# Substitutions in a minibinder against an AraC effector-binding domain protein

The target is an AraC effector-binding domain-containing protein from Actinomycetes, possibly a single domain of it.

Target sequence: METRIVGRSAFRLVGHATRVPLIHRGVNPYIQRHVAALPAQEHLRLKALGDAEPAGLLAVCADLDADYGEGSELTYLHGVAVSRSTQVPADLDVIEVPAGRWVVIRVVGPHPQMLQRTWADAATGWFPFNPWRLRPGPEIVAVSAPTDDPGSPTRELWLPVEPA

Starting 90-residue minibinder: EEEEEEEEDEKILRKLLKLIRRLLLRWMFEEGDDEEGDDDEEDDEEDEEELEEKEDKLEKSKWGNFNWRKYIRKIIGRIELIKQLEKALQ

The predicted pose of the binder on its target:
């Protein structure tokens, strides 16, 4: 499992946010509806706006319940990361992200199985044996254009951490 | 003495986490079964009993105050959420 610890200054997550319930199994139709309502042009506009890490198009879950209970509400944002100095169009929602540390897990391999396996590995093999713990903050899946394999997008999982 | 006890507790913890990982992967891909056949098939029908046994052994260690059922539920919820997030980025 390829991981790194990244310290970040404050930045912003910018895009289209909505409140959804957490669904532990199957498809989340609320997230599906939210994304399906976005025009194809909007994805291009968001990608052009992004100027910071995590790179690419982001699926963001914020305001997660500490117990992660099914049916608990969270904020889903479909968008990009920008620096604090970037001007943000008034029609976009903004999540302010304070300075902090992140574990960044690079996912390589067959989609979607490898992302699920990576989280299982992190939970059972990384977090219990490393001096880091999850802290409150957004959890982010990032997908960006491939650099050397156009058929296989780069995926990163960004999780907010603090010293354990 | 104390150092040896901590090494044995960590060994049990590693086995528990490995078993949890197998159960999670089985649940995710086969609705409770892994049909591919080259994973730990000898563990299929007794995994839940083995999980309970290892939890009991850890109860008397420095890990005994840890709520393993809550931890497992959080893992399951995140795996599913991440799957949905990734689908949304298609």
């Amino acid at each position: 499992m390829e991981t790194r610890i990244v310290g970040r200054s404050a930045f912003r997550l910018v895009g289209h946010a909505t409140r959804v319930p957490l669904i532990h199994r199957g498809v989340n139709p609320y997230i599906q509806r939210h994304v399906a309502a976005l025009p194809a042009q909007e994805h291009l506009r968001l990608k052009a706006l992004g100027d910071a890490e995590p790179a690419g198009l982001l699926a963001v879950c914020a305001d997660l319940d500490a117990d992660y209970g099914e049916g608990s509400e969270l904020t889903y944002l479909h968008g990009v990361a920008v620096s604090r100095s970037t001007q943000v169009p008034a029609d976009l929602d903004v999540i302010e992200v304070p300075a902090g540390r992140w574990v960044v897990i690079r996912v390589v391999g067959p989609h979607p199985q490898m992302l699920q396996r990576t989280w299982a590995d992190a939970a059972t093999g990384w977090f219990p044996f490393n001096p880091w713990r999850l802290r409150p903050g957004p959890e982010i899946v990032a997908v960006s254009a491939p650099t050397d394999d156009p058929g296989s997008p780069t995926r990163e999982l960004w999780l907010p951490v603090e010293p354990a | 003495e104390e150092e040896e006890e901590e090494e044995e507790d960590e060994k049990i913890l590693r086995k528990l986490l490995k078993l949890i990982r197998r159960l999670l992967l089985r649940w995710m891909f086969e609705e409770g079964d892994d049909e591919e056949g080259d994973d730990d098939e000898e563990d299929d029908e007794e995994d839940e009993e083995e999980l309970e046994e290892k939890e009991d052994k850890l109860e008397k260690s420095k890990w005994g105050n840890f709520n393993w059922r809550k931890y497992i539920r959080k893992i399951i919820g995140r795996i599913e959420l991440i799957k949905q997030l990734e689908k949304a980025l298609q």

All structures and binding outcomes here are predicted by computation, and none is measured.

Two binder helices form most of the starting interface. Helix 1 lies along the target from Gln113 to Phe129. Helix 3 sets Leu81, Ile82, Leu85 and Leu89 against a largely nonpolar target surface that includes Leu22, Ala59, Cys61, Leu115 and Val141. Binder Arg21, Arg78 and Glu86 form salt bridges with target Asp121, Glu139 and Arg155, respectively. Each round modifies the running best and is compared with it.

## Round 1: E10I+L13V+R78E

Binder Glu10 grazes target Phe129, and binder Leu13 rests against it. Binder Arg78 lies against target Tyr68 and Trp119 while pairing with Glu139.

The variant is predicted to bind worse and is dropped. It has no reliable pose. Repulsion between the new glutamate and target Glu139 is a plausible cause, though the three substitutions are not separated.

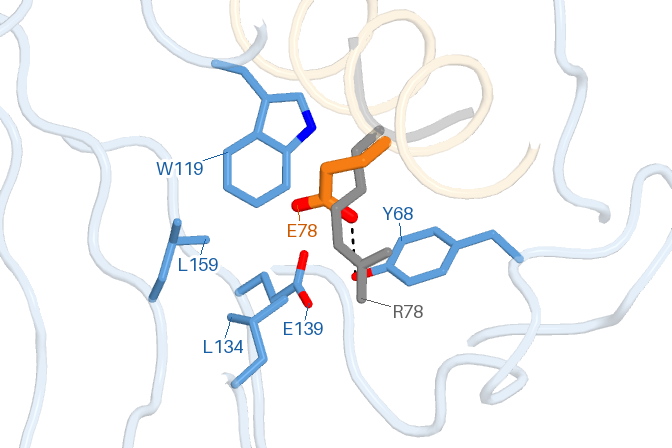
R78E near target Tyr68, Trp119 and Glu139, with the old side chain gray, the new one orange and target residues blue. Only one of the repeated predictions is pictured each time, with dashes for its possible hydrogen bonds; the discussion ignores those that don't recur across predictions.

## Round 2: R21T

In helix 1, binder Arg21 pairs with target Asp121 and touches Thr124, but also sits near the like charge of target Arg117.

The substitution is predicted to be deleterious, so the starting design stays. The binder can no longer be placed with confidence. Threonine is short and uncharged, and losing the salt bridge probably outweighs any relief from repulsion.

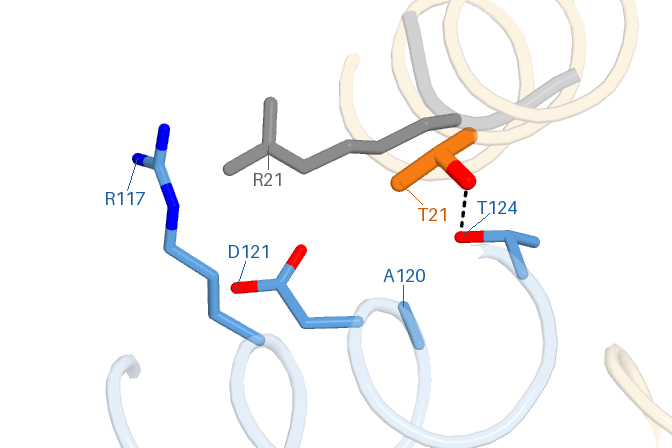
R21T beside target Arg117, Asp121 and Thr124.

## Round 3: K83A

Binder Lys83, in helix 3, leans on target Gln116 and has no salt bridge to the target.

This design is predicted to bind far better and becomes the running best. Ala83 keeps the same contact, while binder Glu31 loses its salt bridge to target Arg25. The contacts do not explain the gain. Alanine may help by favoring the helix and removing a long, charged side chain from a tight space.

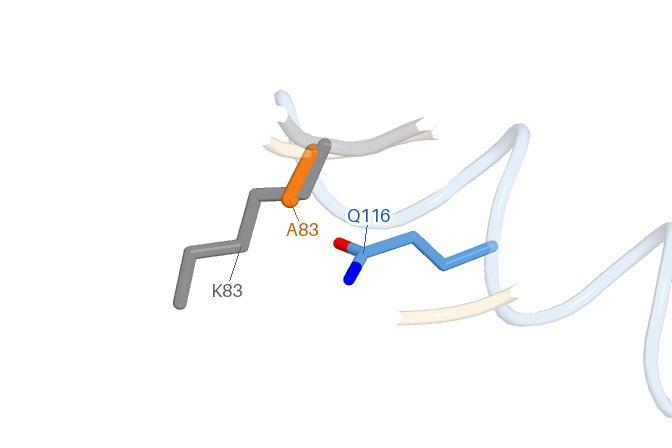
K83A next to target Gln116.

## Round 4: K70L+L81D+A83K+K87L

Binder Lys70 pairs with target Asp67, and binder Leu81 meets target Leu22, Cys61 and Tyr68. Binder Ala83 touches target Gln116, and binder Lys87 reaches target Val27 and Gln32.

The combination is far inferior by the score and is discarded. No dependable pose emerges. Aspartate at a nonpolar site is probably costly, and restoring Lys83 undoes the previous round's favorable change.

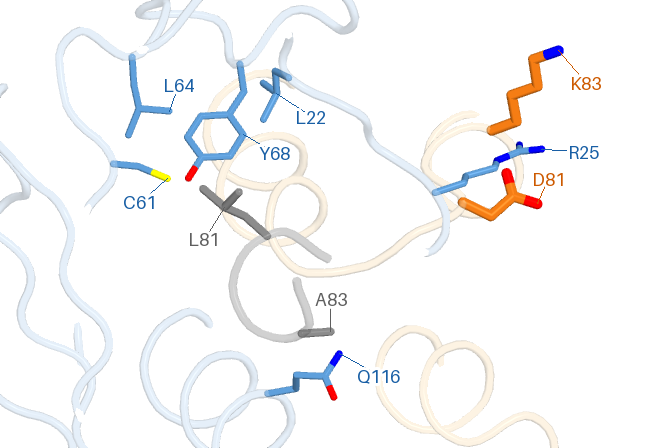
L81D+A83K laid onto the earlier design's pose, near target Leu22, Cys61, Tyr68 and Gln116.

## Round 5: R14K+R78W+I79L

Binder Arg14 contacts target Phe129. In helix 3, Arg78 holds its salt bridge to target Glu139, and binder Ile79 sits against target Gln116 and Trp119.

Predicted binding is far worse, and the running best is unchanged. The variant's placement is uncertain. Tryptophan adds bulk and cannot form the salt bridge, making it a likely culprit, although the two conservative substitutions may contribute.

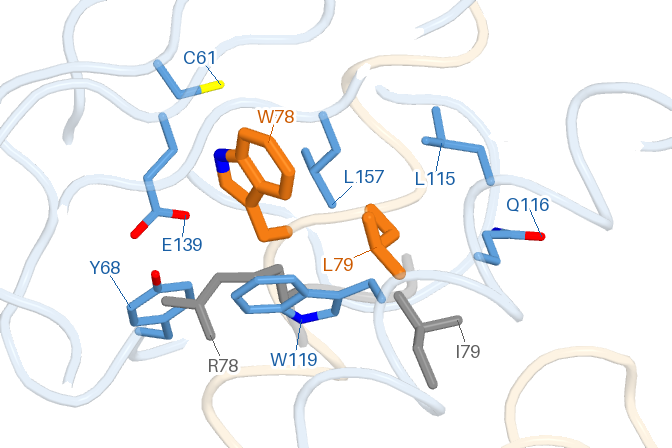
R78W+I79L among target Tyr68, Gln116, Trp119 and Glu139.

## Round 6: E10R+Y71F+L85M

Binder Glu10 only brushes target Phe129, while binder Tyr71 hydrogen-bonds to the backbone of target Ala123. Binder Leu85 rests on target strand residues Ala59, Cys61, Tyr76 and Val141.

The variant is superior by the score, and all three substitutions carry forward. Arg10 has no lasting target contact, and Phe71 gives up the hydrogen bond. Met85 trades target Tyr76 for Val60 and Ile140. Flexible methionine may fit the strand surface more closely, but its effect is not isolated.

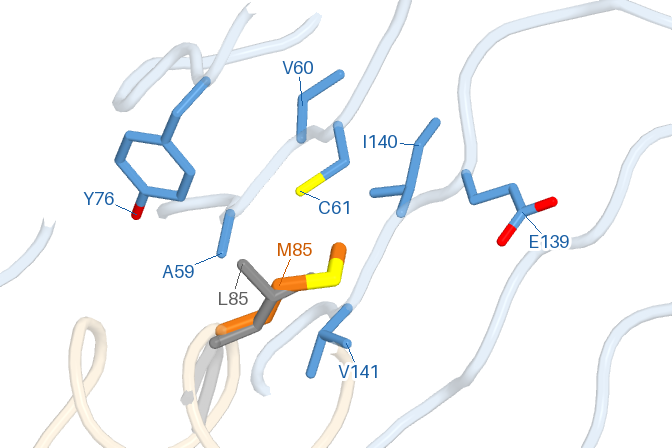
L85M with target Ala59, Val60, Cys61, Tyr76, Ile140 and Val141.

## Round 7: E36R

Binder Glu36 lies in an acidic loop and makes no persistent contact with the target.

The charge reversal is predicted to be neutral and is not kept. Arg36 also stays clear of the target, which probably explains the indifference. Elsewhere, binder Ile82 picks up a contact with target Gln116.

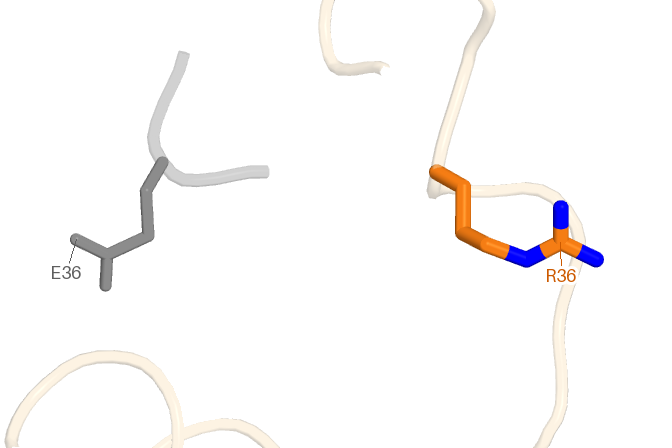
E36R with the old binder laid onto the new pose and no target residue close enough to draw.

## Round 8: E52D+R78K+E80N

Binder Glu52, in helix 2, is off the interface, while Arg78 pairs with target Glu139. Binder Glu80 touches target His24 and Arg25 and hydrogen-bonds to the Gly26 backbone.

By the score the variant is about level, so the running best stands. Lys78 preserves the salt bridge and aromatic contacts and adds target Leu64. Binder Asn80 retains its predecessor's contacts and also bonds to the backbone of target Ile23. Keeping a positive charge at 78 and a hydrogen-bonding group at 80 may be sufficient.

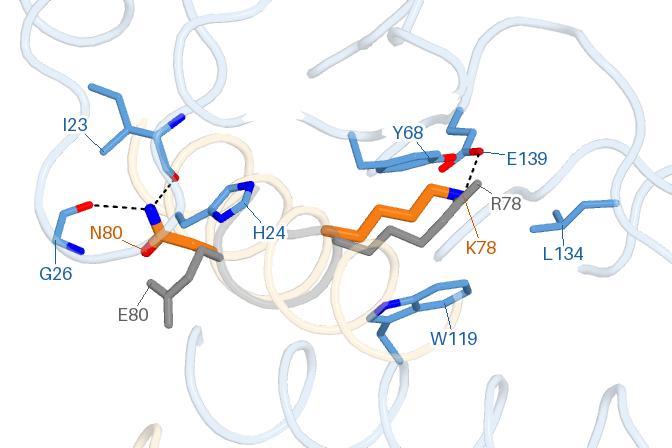
R78K+E80N with target Ile23, His24, Gly26, Tyr68, Trp119 and Glu139.

## Round 9: R78H+E80T+L81Q+E86D

Binder Arg78 and Glu86 pair with target Glu139 and Arg155, respectively. Binder Glu80 meets the target's His24 loop, and binder Leu81 contacts target Leu22, Cys61 and Leu74.

This set is predicted to be strongly deleterious and is dropped. Both salt bridges disappear: His78 hydrogen-bonds to target Glu139 instead, and binder Asp86 touches only target Val35. Binder Thr80 and Gln81 bond to the backbone of target Ile23. These bonds apparently cannot repay the lost charge pairs and the added polarity at 81.

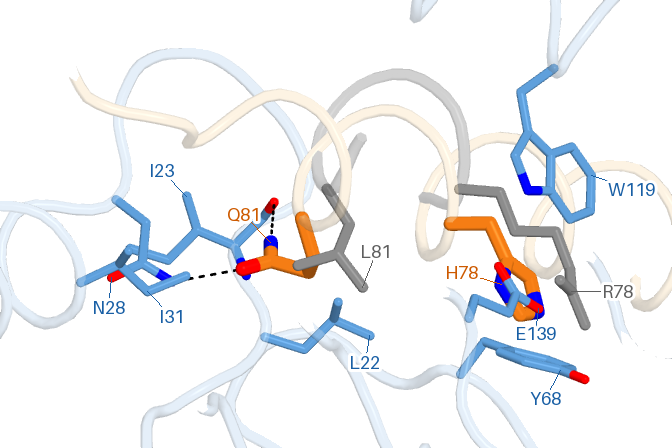
L81Q+R78H near target Leu22, Ile23, Asn28, Trp119 and Glu139.

## Round 10: L17Q

Binder Leu17, in helix 1, covers a patch formed by target Thr124, Pro128 and Phe129.

With glutamine here, the design is predicted to bind far worse, so leucine stays. Gln17 reaches only target Thr124, and binder Arg21 loses its contact with that residue. The proline and phenylalanine rings likely need a nonpolar partner, a role that an amide fills poorly.

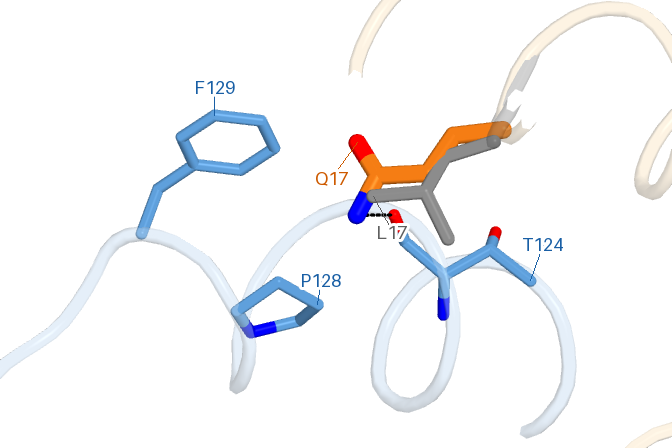
L17Q facing target Thr124, Pro128 and Phe129.

## Round 11: M28I+G77L+I82V+Q84S

Binder Met28 touches target Gln116, and binder Gly77 scarcely reaches target Leu22, His24 and Tyr68. Binder Ile82 contacts target Leu115, Val141 and Leu157, while binder Gln84 hydrogen-bonds to target Asn28 and the Ile23 backbone.

The variant is predicted to bind better and takes over as the running best. Leu77 now lies against target Leu22, Tyr68, Gly69 and Glu70, and binder Ile28 adds target Gln113. Binder Val82 meets target Leu115, Gln116 and Trp119, and binder Ser84 bonds to the backbone of target Asn28. Leucine plausibly fills empty space and steadies the helix, although the credit belongs to the set.

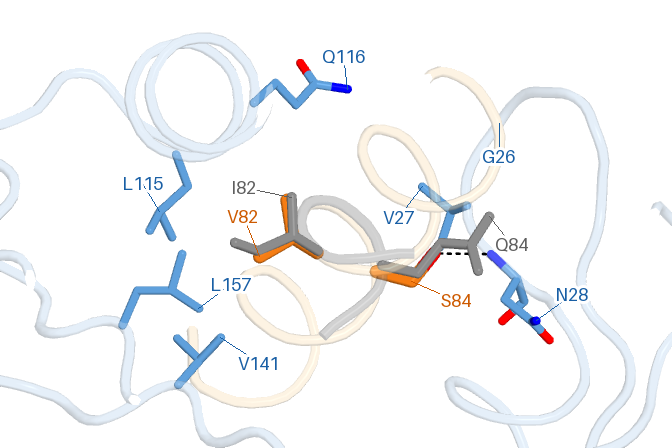
Q84S+I82V with target Val27, Asn28, Leu115, Gln116 and Val141.

## Round 12: I79F

Binder Ile79 sits against Gln116 and Ala120 on a target helix.

Phenylalanine is far inferior by the score and is not adopted. It keeps those contacts and adds target Trp119, but binder Glu30 loses a salt bridge to target Arg25, and binder Glu80 loses a hydrogen bond to target Gln116. The larger ring may push the surrounding interface out of position.

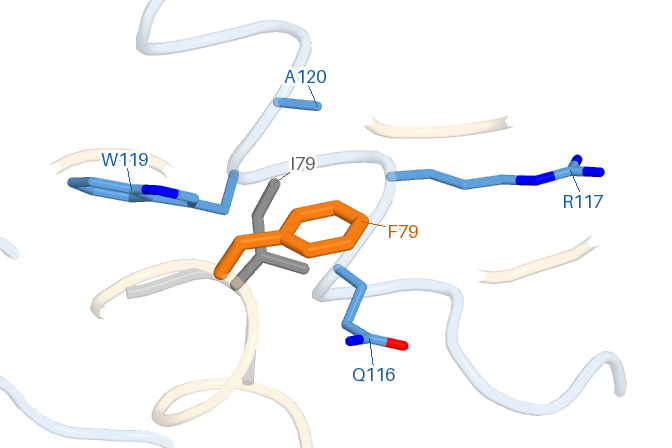
I79F beside target Gln116, Arg117, Trp119 and Ala120.

## Round 13: D34G

Binder Asp34 belongs to the acidic loop and has no stable partner on the target.

Predicted binding is essentially unchanged, and the running best remains. Gly34 finds no partner either, though binder Ile20 gains a contact with target Thr124. This part of the loop seems to matter little.

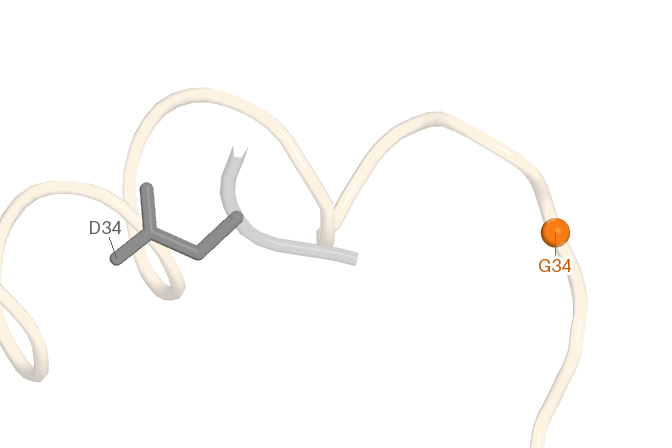
D34G with the old binder laid onto the new pose and no target residue within drawing range.

## Round 14: E86Y

Late in helix 3, binder Glu86 touches target His111 and Leu115 and forms a salt bridge with target Arg155.

The substitution is predicted to be neutral and is left behind. Tyr86 loses the salt bridge but contacts the same residues, plus target Pro112. Broader packing by the ring may compensate for the missing charge pair.

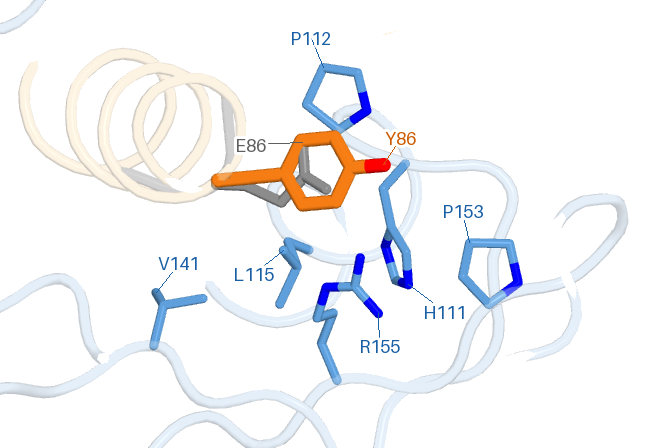
E86Y among target His111, Pro112, Leu115 and Arg155.

## Round 15: E36R+F71H+R78Y

Binder Glu36 is off the interface, and Phe71 grazes target Ala123. Binder Arg78 contacts target Leu64, Tyr68 and Trp119 and pairs with Glu139.

The variant is predicted to bind far worse and is discarded. It yields no trustworthy pose. E36R alone is neutral in round 7, so suspicion falls mainly on the lost charge at 78, with a contribution from His71 still possible.

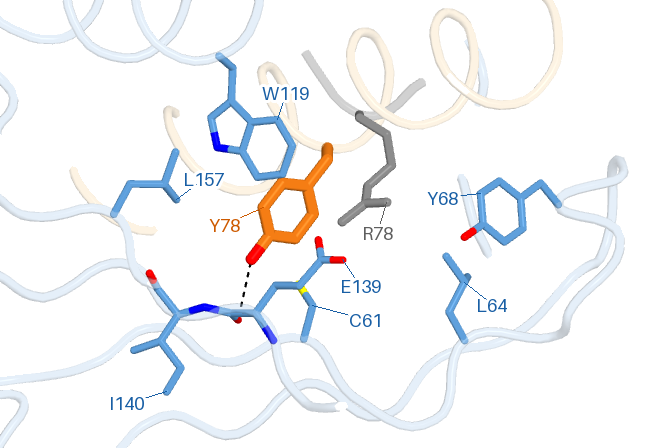
R78Y near target Leu64, Tyr68, Trp119 and Glu139.

## Round 16: V82N

Binder Val82 rests against target Leu115, Gln116 and Trp119.

The two designs are roughly tied by the score, and valine is retained. Asn82 touches only target Leu115, while binder Glu86 and Gln90 gain interactions with target His111. These adjustments may offset the reduced packing.

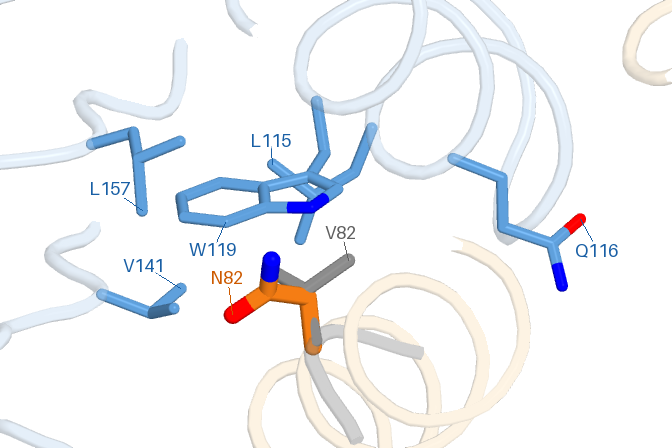
V82N with target Leu115, Gln116, Trp119, Val141 and Leu157.

## Round 17: I28E

Near the end of helix 1, binder Ile28 lies against target Gln113 and Gln116.

Glutamate is predicted to be deleterious and is not kept. Glu28 makes no sustained target contact. Binder Trp27 also loses target His24, and binder Glu30 loses its salt bridge to target Arg25. A nonpolar residue at 28 probably helps seat this end of the helix.

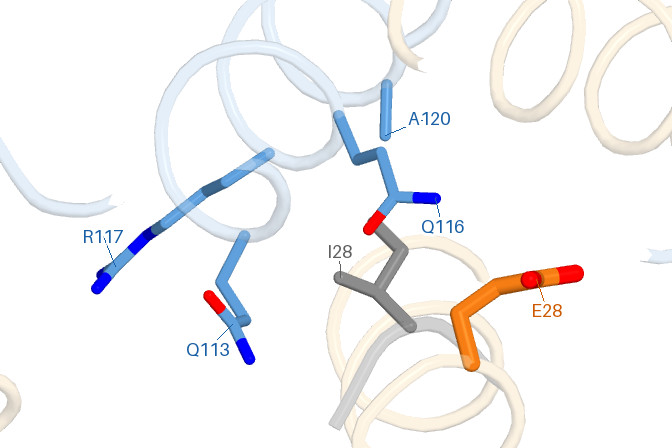
I28E near target Gln113, Gln116, Arg117 and Ala120.

## The resulting design and what the target favors

The overall best is the round 11 design, E10R+M28I+Y71F+G77L+I82V+K83A+Q84S+L85M. It is predicted to bind far better than the start, with a confidently modelled interface.

Final sequence: EEEEEEEEDRKILRKLLKLIRRLLLRWIFEEGDDEEGDDDEEDDEEDEEELEEKEDKLEKSKWGNFNWRKFIRKIILRIELVASMEKALQ

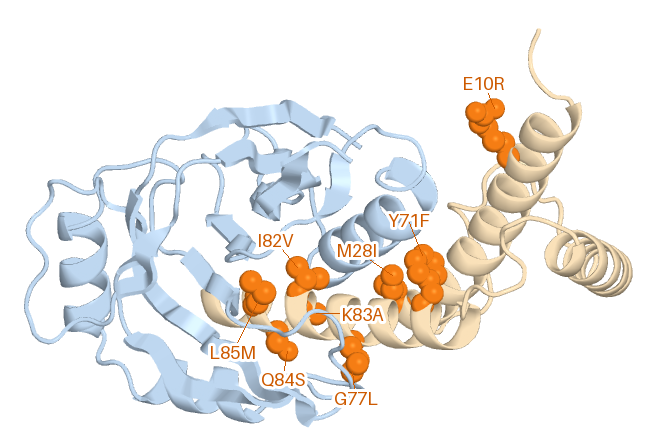
The final complex, with the target pale blue, the binder pale orange and side chains that differ from the start as orange spheres.

On binder helix 1, the predictions favor leucine at 17 against target Pro128 and Phe129, arginine at 21 opposite target Asp121, and a nonpolar side chain at 28. On helix 3, they favor isoleucine over phenylalanine at 79 and alanine over lysine at 83. Single substitutions support each of these choices.

Combined substitutions give less direct support for arginine or lysine at binder position 78, facing target Glu139, and for nonpolar packing by binder Leu77, Leu81 and Met85. There is more latitude at binder position 82, which accepts asparagine, and at 86, which accepts tyrosine. The changes at loop positions 34 and 36 make little difference.

The predictions argue against polar replacements at binder positions 17, 28 and probably 81, against extra bulk at 79 or 83, and against removing the positive charge at 21 or, most likely, 78.